# Fitting a minibinder to the strands and loops of a cupredoxin domain

The surface this binder covers is a largely hydrophobic patch on a cupredoxin domain-containing protein from Tateyamaria. Strands and neighbouring loops supply leucine, isoleucine, proline and phenylalanine side chains, with polar and acidic residues alongside.

The target sequence is: MKRAIFTGTVVTALIFATTAMAAEHNILILPDTYFPETTYLNPGDTVKFINISGDEHTIIAANEAWTIGPLDAEEEYSMVVDSEIERTFHNANAINSDGTYAVTGDISFDASPVN

The starting minibinder, 67 residues long, is: SRREKIKEAIKEVLEDEDEEEEYKELSDDEFEEIIDEFEELTKNGEYSKKEIKKLAKFLIKKILAKQ

All structures and binding effects described here come from computation rather than measurement.

In the starting model, binder Leu41 in helix 3 rests against target Leu28, Ile50 and Ile52, and its backbone hydrogen-bonds to target Asn26. In the binder's following loop, Asn44 meets target Glu24, while Tyr47 lies against target Phe35 and Pro36. Helix 4 brings Glu51 to target Phe35, Leu55 to target Leu28 and Phe35, and Phe58 to target Leu30, Pro31 and Ile52. Farther along, binder Lys62 forms a salt bridge with target Glu74.

Each step makes one substitution in the baseline, meaning the best binder so far, and is judged against it.

## Helix 4 beside target Phe35

The first step changes glutamate 51 to aspartate, and the variant's predicted hold on the target is looser than the baseline's. The shorter side chain keeps the contact with target Phe35, adds Pro36 and hydrogen-bonds to the backbone of target Glu37. Binder Thr42 and Lys50 gain contacts too, but Asn44 loses its grip on target Glu24. That loss may outweigh the gains, though the contacts alone do not settle it.

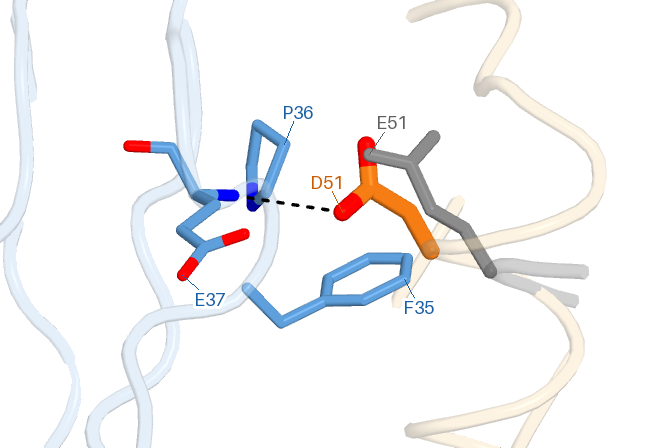
Glutamate 51 to aspartate beside target Phe35, Pro36 and Glu37, with the old side chain in gray, the new one in orange and target residues in blue. Throughout, dashed lines are the polar contacts of just the one model drawn; the discussion ignores those that don't recur across predictions.

Following the substitution of leucine 55 to tyrosine, the modelled complex is far less stable. Leucine sits against target Leu28 and Phe35, whereas the tyrosine variant cannot be placed reliably on the target. A larger ring with a polar tip probably fits this greasy spot poorly.

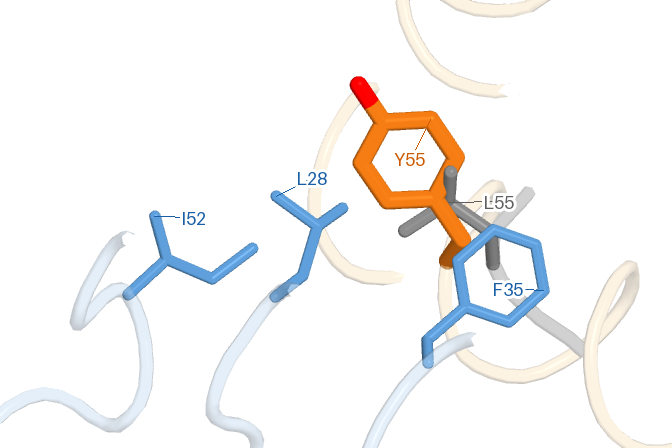
Leucine 55 to tyrosine, with target Leu28, Phe35 and Ile52.

## The loop between helices 3 and 4

Carrying asparagine 44 to histidine, the binder is essentially unchanged in predicted binding. Asparagine touches target Glu24 and hydrogen-bonds to its backbone, and histidine also touches and hydrogen-bonds to that residue. One polar side chain seems able to stand in for the other, despite some shifts elsewhere. The baseline keeps asparagine.

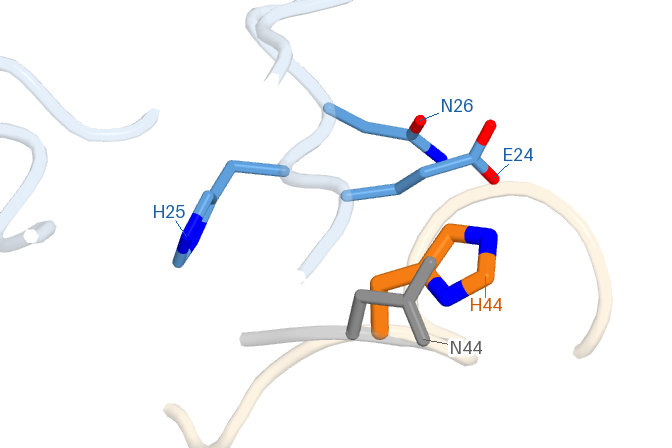
Asparagine 44 to histidine, with target Glu24, His25 and Asn26.

Introduced into this binder, tyrosine 47 to threonine is a predicted setback for binding. The tyrosine spans target Phe35 and Pro36, while threonine reaches only Phe35. Binder Glu51 gains a hydrogen bond to the backbone of target Glu37, but also lies close to that residue's negative charge. Reduced coverage by the smaller side chain is a plausible cause.

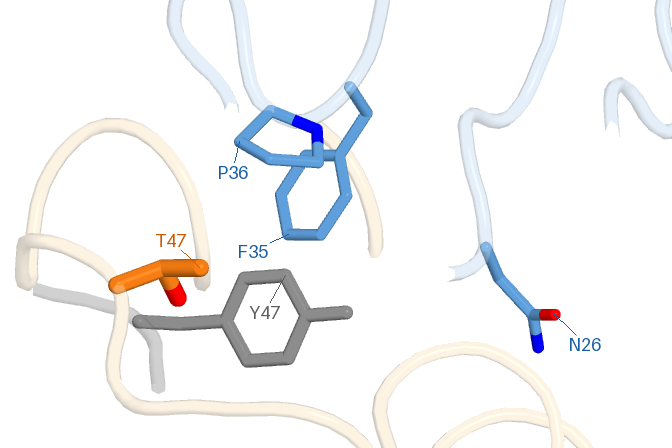
Tyrosine 47 to threonine, with target Asn26, Phe35 and Pro36.

If asparagine 44 to tyrosine is engineered into the binder, the target is expected to find it a looser partner. Tyrosine still leans on target Glu24, but the hydrogen bond is gone. Since histidine keeps such a bond and holds level, the polar interaction appears to matter more here than contact alone.

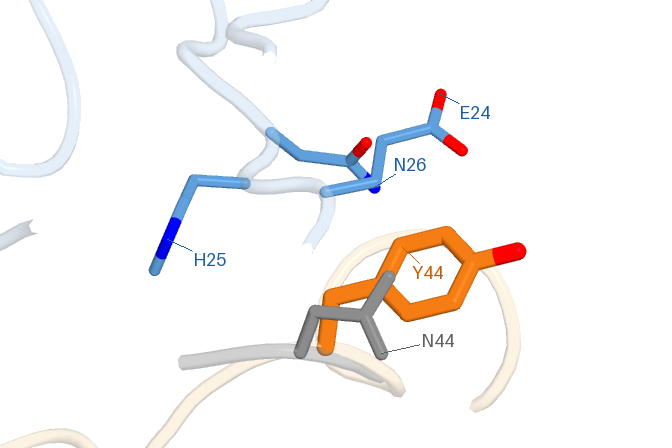
Asparagine 44 to tyrosine, with target Glu24, His25 and Asn26.

## Along helix 4

With glutamate 51 changed to tryptophan, the binder's computed hold on the target is far looser. Glutamate lies against target Phe35, and an aromatic ring might seem a natural partner for that residue. Yet no dependable bound arrangement emerges, so there are no new contacts to inspect.

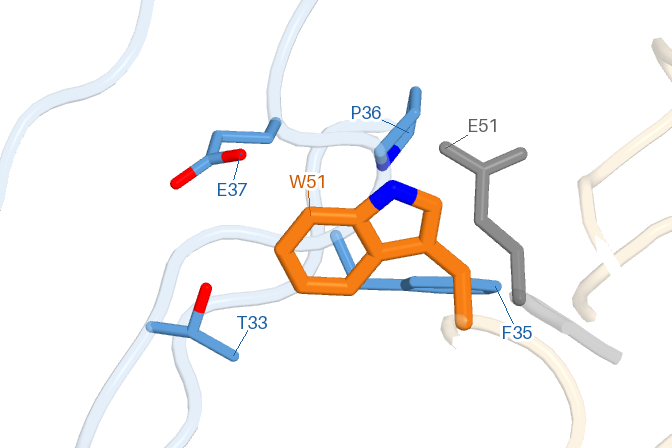
Glutamate 51 to tryptophan, with target Thr33, Phe35, Pro36 and Glu37.

After the substitution of glutamate 51 to asparagine, the complex is predicted to be much less stable. Again the binder's position becomes uncertain. Asparagine is small, so bulk cannot be the whole explanation at this site. The milder loss with aspartate suggests that both the acidic group and glutamate's length contribute.

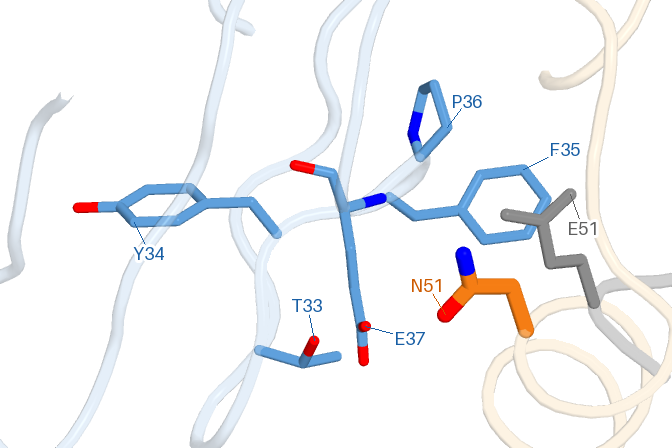
Glutamate 51 to asparagine, with the target stretch from Thr33 to Glu37.

With its own isoleucine 52 changed to alanine, the binder is improved in predicted binding. The isoleucine has no steady contact with the target, and alanine only grazes target Phe35. The larger changes are nearby: binder Thr42 meets target Phe35, binder Glu46 hydrogen-bonds to target Ser112, and binder Glu51 reaches target Pro36. In exchange, binder Asn44 and Tyr47 stop resting against target Glu24 and Pro36, respectively. Removing bulk may let the neighbouring residues settle more favorably. This variant becomes the baseline.

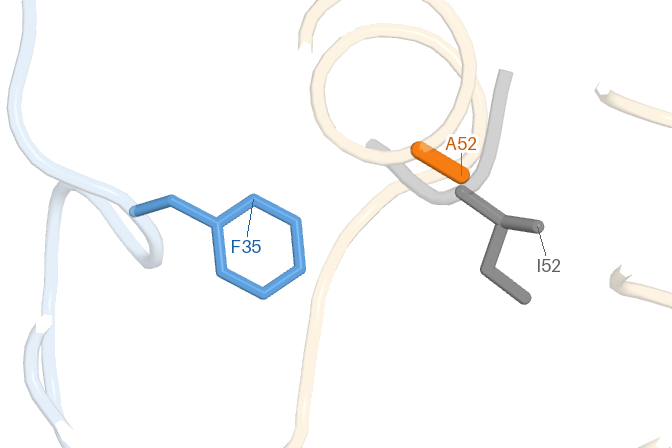
Binder isoleucine 52 to alanine, with target Phe35.

In this new baseline, lysine 62 to tyrosine is a setback for computed binding. By now the lysine only brushes target Glu74, and tyrosine does the same, while binder Leu41 loses contact with target Ile52. A positive charge near Glu74 may be useful even without a steady salt bridge.

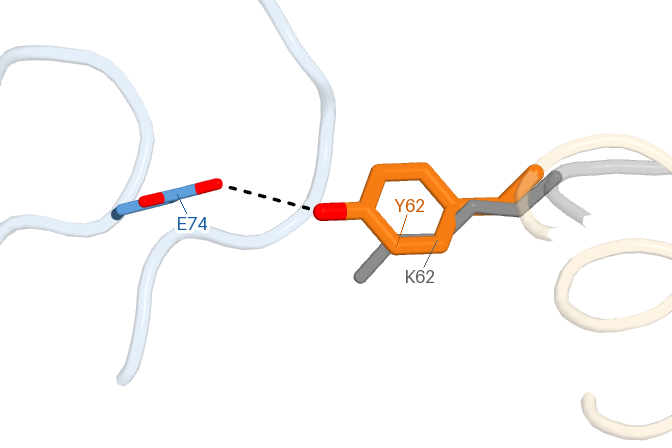
Lysine 62 to tyrosine, with target Glu74.

## Around the ring of target Phe35

If threonine 42 is changed to tryptophan, the binder is expected to be a far looser partner. This helix 3 threonine touches target Phe35 in the baseline, but the tryptophan variant finds no convincing placement. There may simply be too little room for so large a side chain.

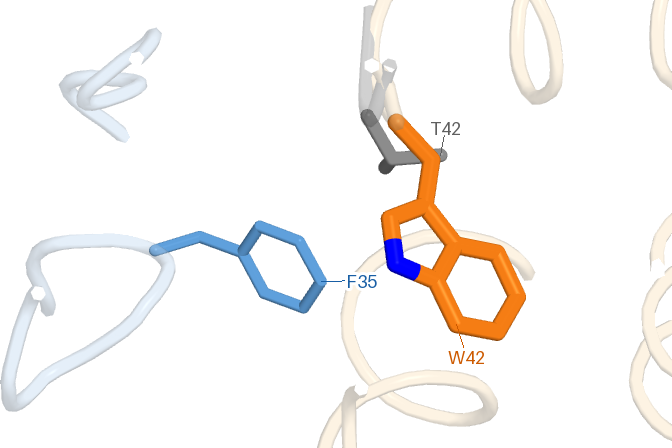
Threonine 42 to tryptophan, with target Phe35.

Changing alanine 52 to leucine leaves the predicted hold looser than the baseline's. Leucine makes no lasting target contact, and the interactions that came with alanine, at binder Thr42, Glu46 and Glu51, disappear. Binder Leu41 picks up target Ile50, apparently too little to compensate. Both leucine and isoleucine trail alanine, which supports the idea that small size at this position helps indirectly.

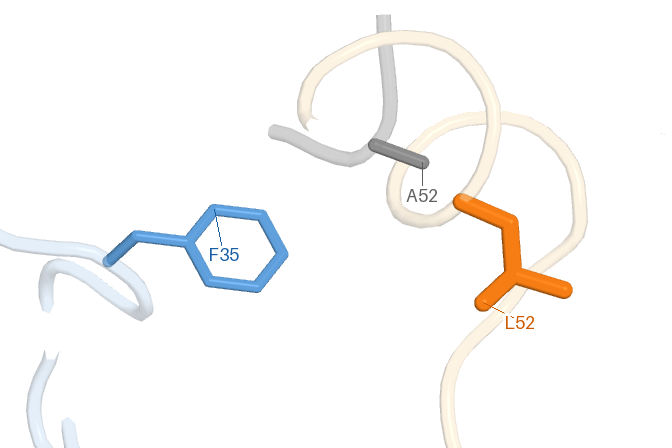
Alanine 52 to leucine, with target Phe35.

Following tyrosine 47 to aspartate, the modelled complex is far less stable. Tyrosine rests on target Phe35, whereas aspartate has no consistent partner. The hydrogen bonds from binder Glu46 to target Ser112 and from binder Glu51 to the target Glu37 backbone are lost as well. Together with the threonine result, this suggests that a large ring here helps seat the loop.

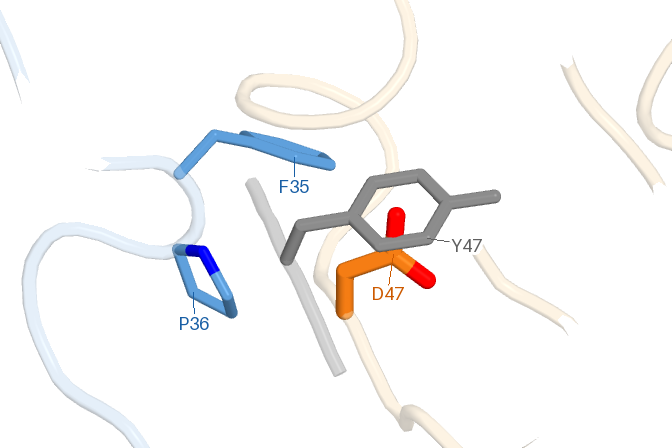
Tyrosine 47 to aspartate, with target Phe35 and Pro36.

## The patch around target Leu28, Leu30 and Ile52

Carrying leucine 41 to valine, the binder is greatly impaired in predicted binding. Leucine touches target Leu28 and Ile52 while its backbone hydrogen-bonds to target Asn26. Valine retains only Leu28, probably because it is shorter and branches closer to the backbone.

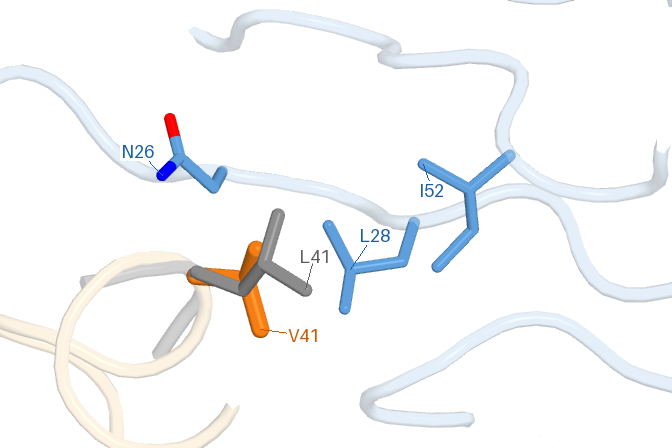
Leucine 41 to valine, with target Asn26, Leu28 and Ile52.

Phenylalanine 58 to tyrosine is a roughly neutral change for computed binding. The ring keeps target Leu30, Pro31 and Ile52, and the new residue also touches target Ser53 and hydrogen-bonds to the backbone at Ile52 and Ser53. Polar groups give up water to form such bonds, which may cancel the benefit. The baseline keeps phenylalanine.

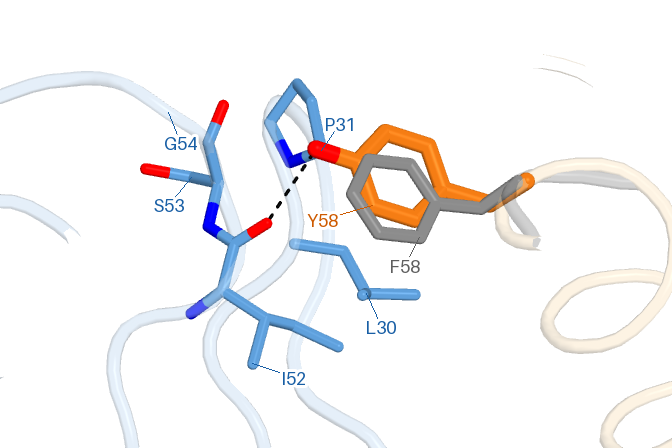
Phenylalanine 58 to tyrosine, with target Leu30, Pro31, Ile52 and Ser53.

With leucine 41 changed to isoleucine, the target is predicted to find the binder a looser partner. Like valine, isoleucine keeps target Leu28 but loses target Ile52 and the hydrogen bond to Asn26, though the penalty is smaller. Isoleucine and leucine are the same size, so shape is the likely issue: early branching changes a side chain's reach and tends to suit a helix less well.

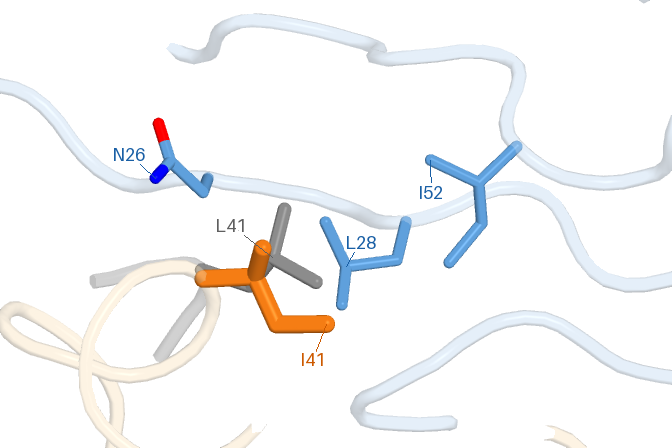
Leucine 41 to isoleucine, with target Asn26, Leu28 and Ile52.

Changing leucine 55 to methionine makes the modelled hold neither appreciably firmer nor looser. In this baseline, leucine contacts target Leu28, Leu30 and Phe35, and methionine keeps Leu30 and Phe35. Binder Lys54 gains target Thr33, while binder Leu41 loses its hydrogen bond to target Asn26. A flexible nonpolar chain seems acceptable where tyrosine is not. Leucine stays.

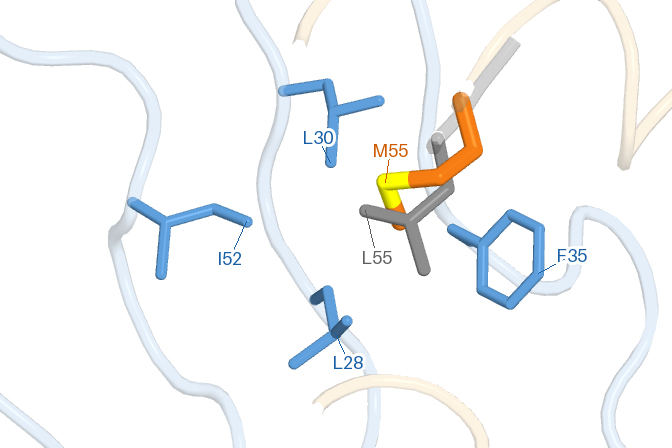
Leucine 55 to methionine, with target Leu28, Leu30, Phe35 and Ile52.

## The target stretch from Asn26 to Glu37

Following the substitution of glycine 45 to isoleucine, the complex is predicted to be more stable. Glycine has no side chain and makes no steady target contact from its place in the loop. Isoleucine reaches across target Asn26, Leu28, Phe35 and Pro36, and binder Lys54 gains target Thr33. Binder Leu41 gives up its hydrogen bond to target Asn26, and binder Leu55 leaves target Leu28. Covering more of this mostly nonpolar surface probably outweighs those losses. Ile45 joins Ala52 in the baseline.

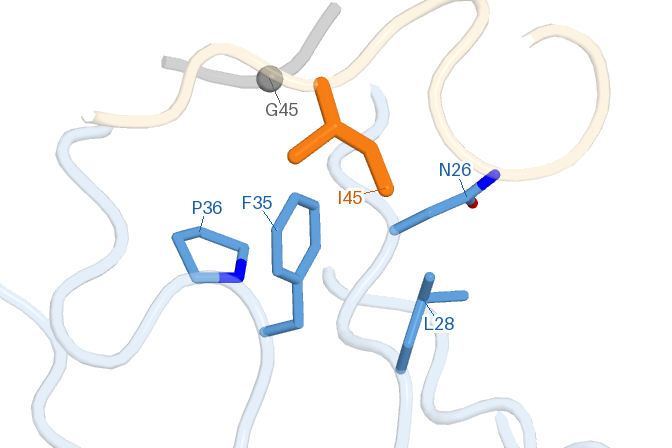
Glycine 45 to isoleucine, with target Asn26, Leu28, Phe35 and Pro36.

Carrying phenylalanine 58 to lysine, the binder is severely impaired in computed binding. The ring nestles against target Leu30, Pro31, Ile52 and Ser53, all of which lysine merely skims. A thin, charged chain is apparently a poor replacement for the broad face that phenylalanine and tyrosine share.

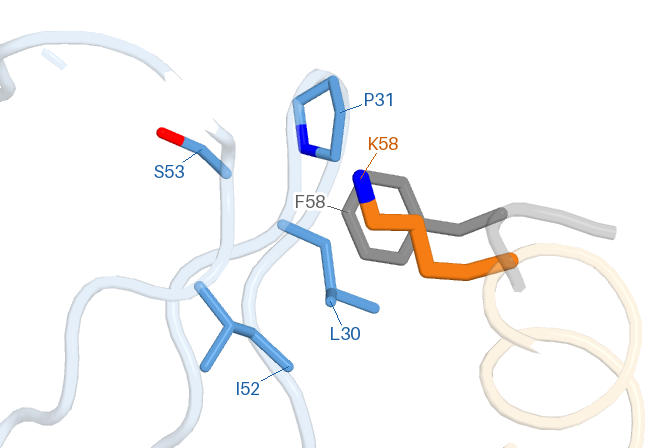
Phenylalanine 58 to lysine, with target Leu30, Pro31, Ile52 and Ser53.

Introduced into the baseline, glutamate 51 to lysine is a large predicted setback. Glutamate sits near the like charge of target Glu37, so a reversal looks attractive on paper. But glutamate also hydrogen-bonds to that residue's backbone and touches target Phe35 and Pro36, and lysine keeps only Phe35. Binder Tyr47 and Lys54 lose target Phe35 and Thr33, respectively, although binder Leu55 regains target Leu28 and Lys62 recovers its salt bridge. An acid can accept a hydrogen bond from the backbone and lysine cannot, which may be part of the reason.

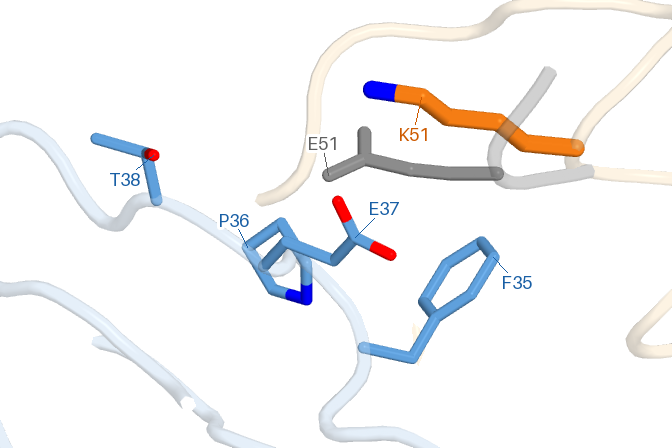
Glutamate 51 to lysine, with target Phe35, Pro36, Glu37 and Thr38.

## The whole interface

The best design carries isoleucine 52 to alanine and glycine 45 to isoleucine. It is predicted to bind far better than the starting design, and its interface is modelled with confidence.

Its sequence is: SRREKIKEAIKEVLEDEDEEEEYKELSDDEFEEIIDEFEELTKNIEYSKKEAKKLAKFLIKKILAKQ

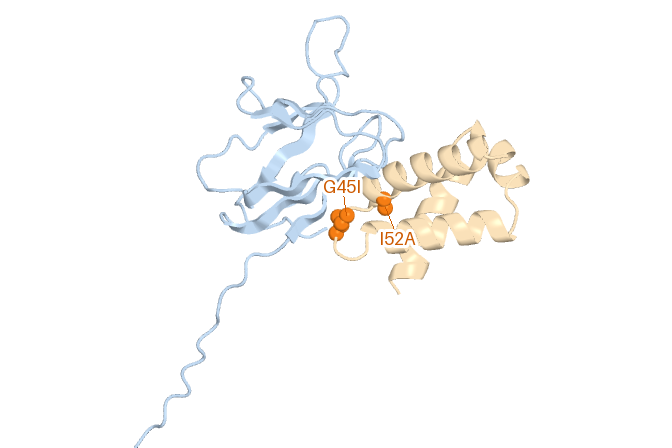
The final complex, with the target in pale blue, the binder in pale orange and the side chains that differ from the start as orange spheres.

The predictions favor a binder that surrounds target Phe35 and covers the nonpolar surface beside it. Binder Thr42, Ile45, Tyr47, Glu51 and Leu55 all meet that ring, with the hydrophobic Ile45 extending to target Leu28 and Pro36. Binder Leu41 and Phe58 cover target Ile52, and Phe58 also lies over target Leu30 and Pro31.

Among the side chains tried, the models prefer leucine at binder position 41, isoleucine at 45, tyrosine at 47, leucine or methionine at 55, and an aromatic ring at 58. They favor a small residue at 52, although it hardly touches the target. At the polar positions they favor glutamate at 51, bonded to the target Glu37 backbone, along with asparagine or histidine at 44 and lysine at 62. In the final model, binder Lys54 supplies a salt bridge to target Glu37.

The same predictions argue against bulky rings at binder positions 42, 51 and 55, early branching at 41, and trading the rings at 47 and 58 for small or charged side chains. They also discourage replacing Glu51 merely because an acid lies opposite, since every alternative tried there is predicted to weaken binding.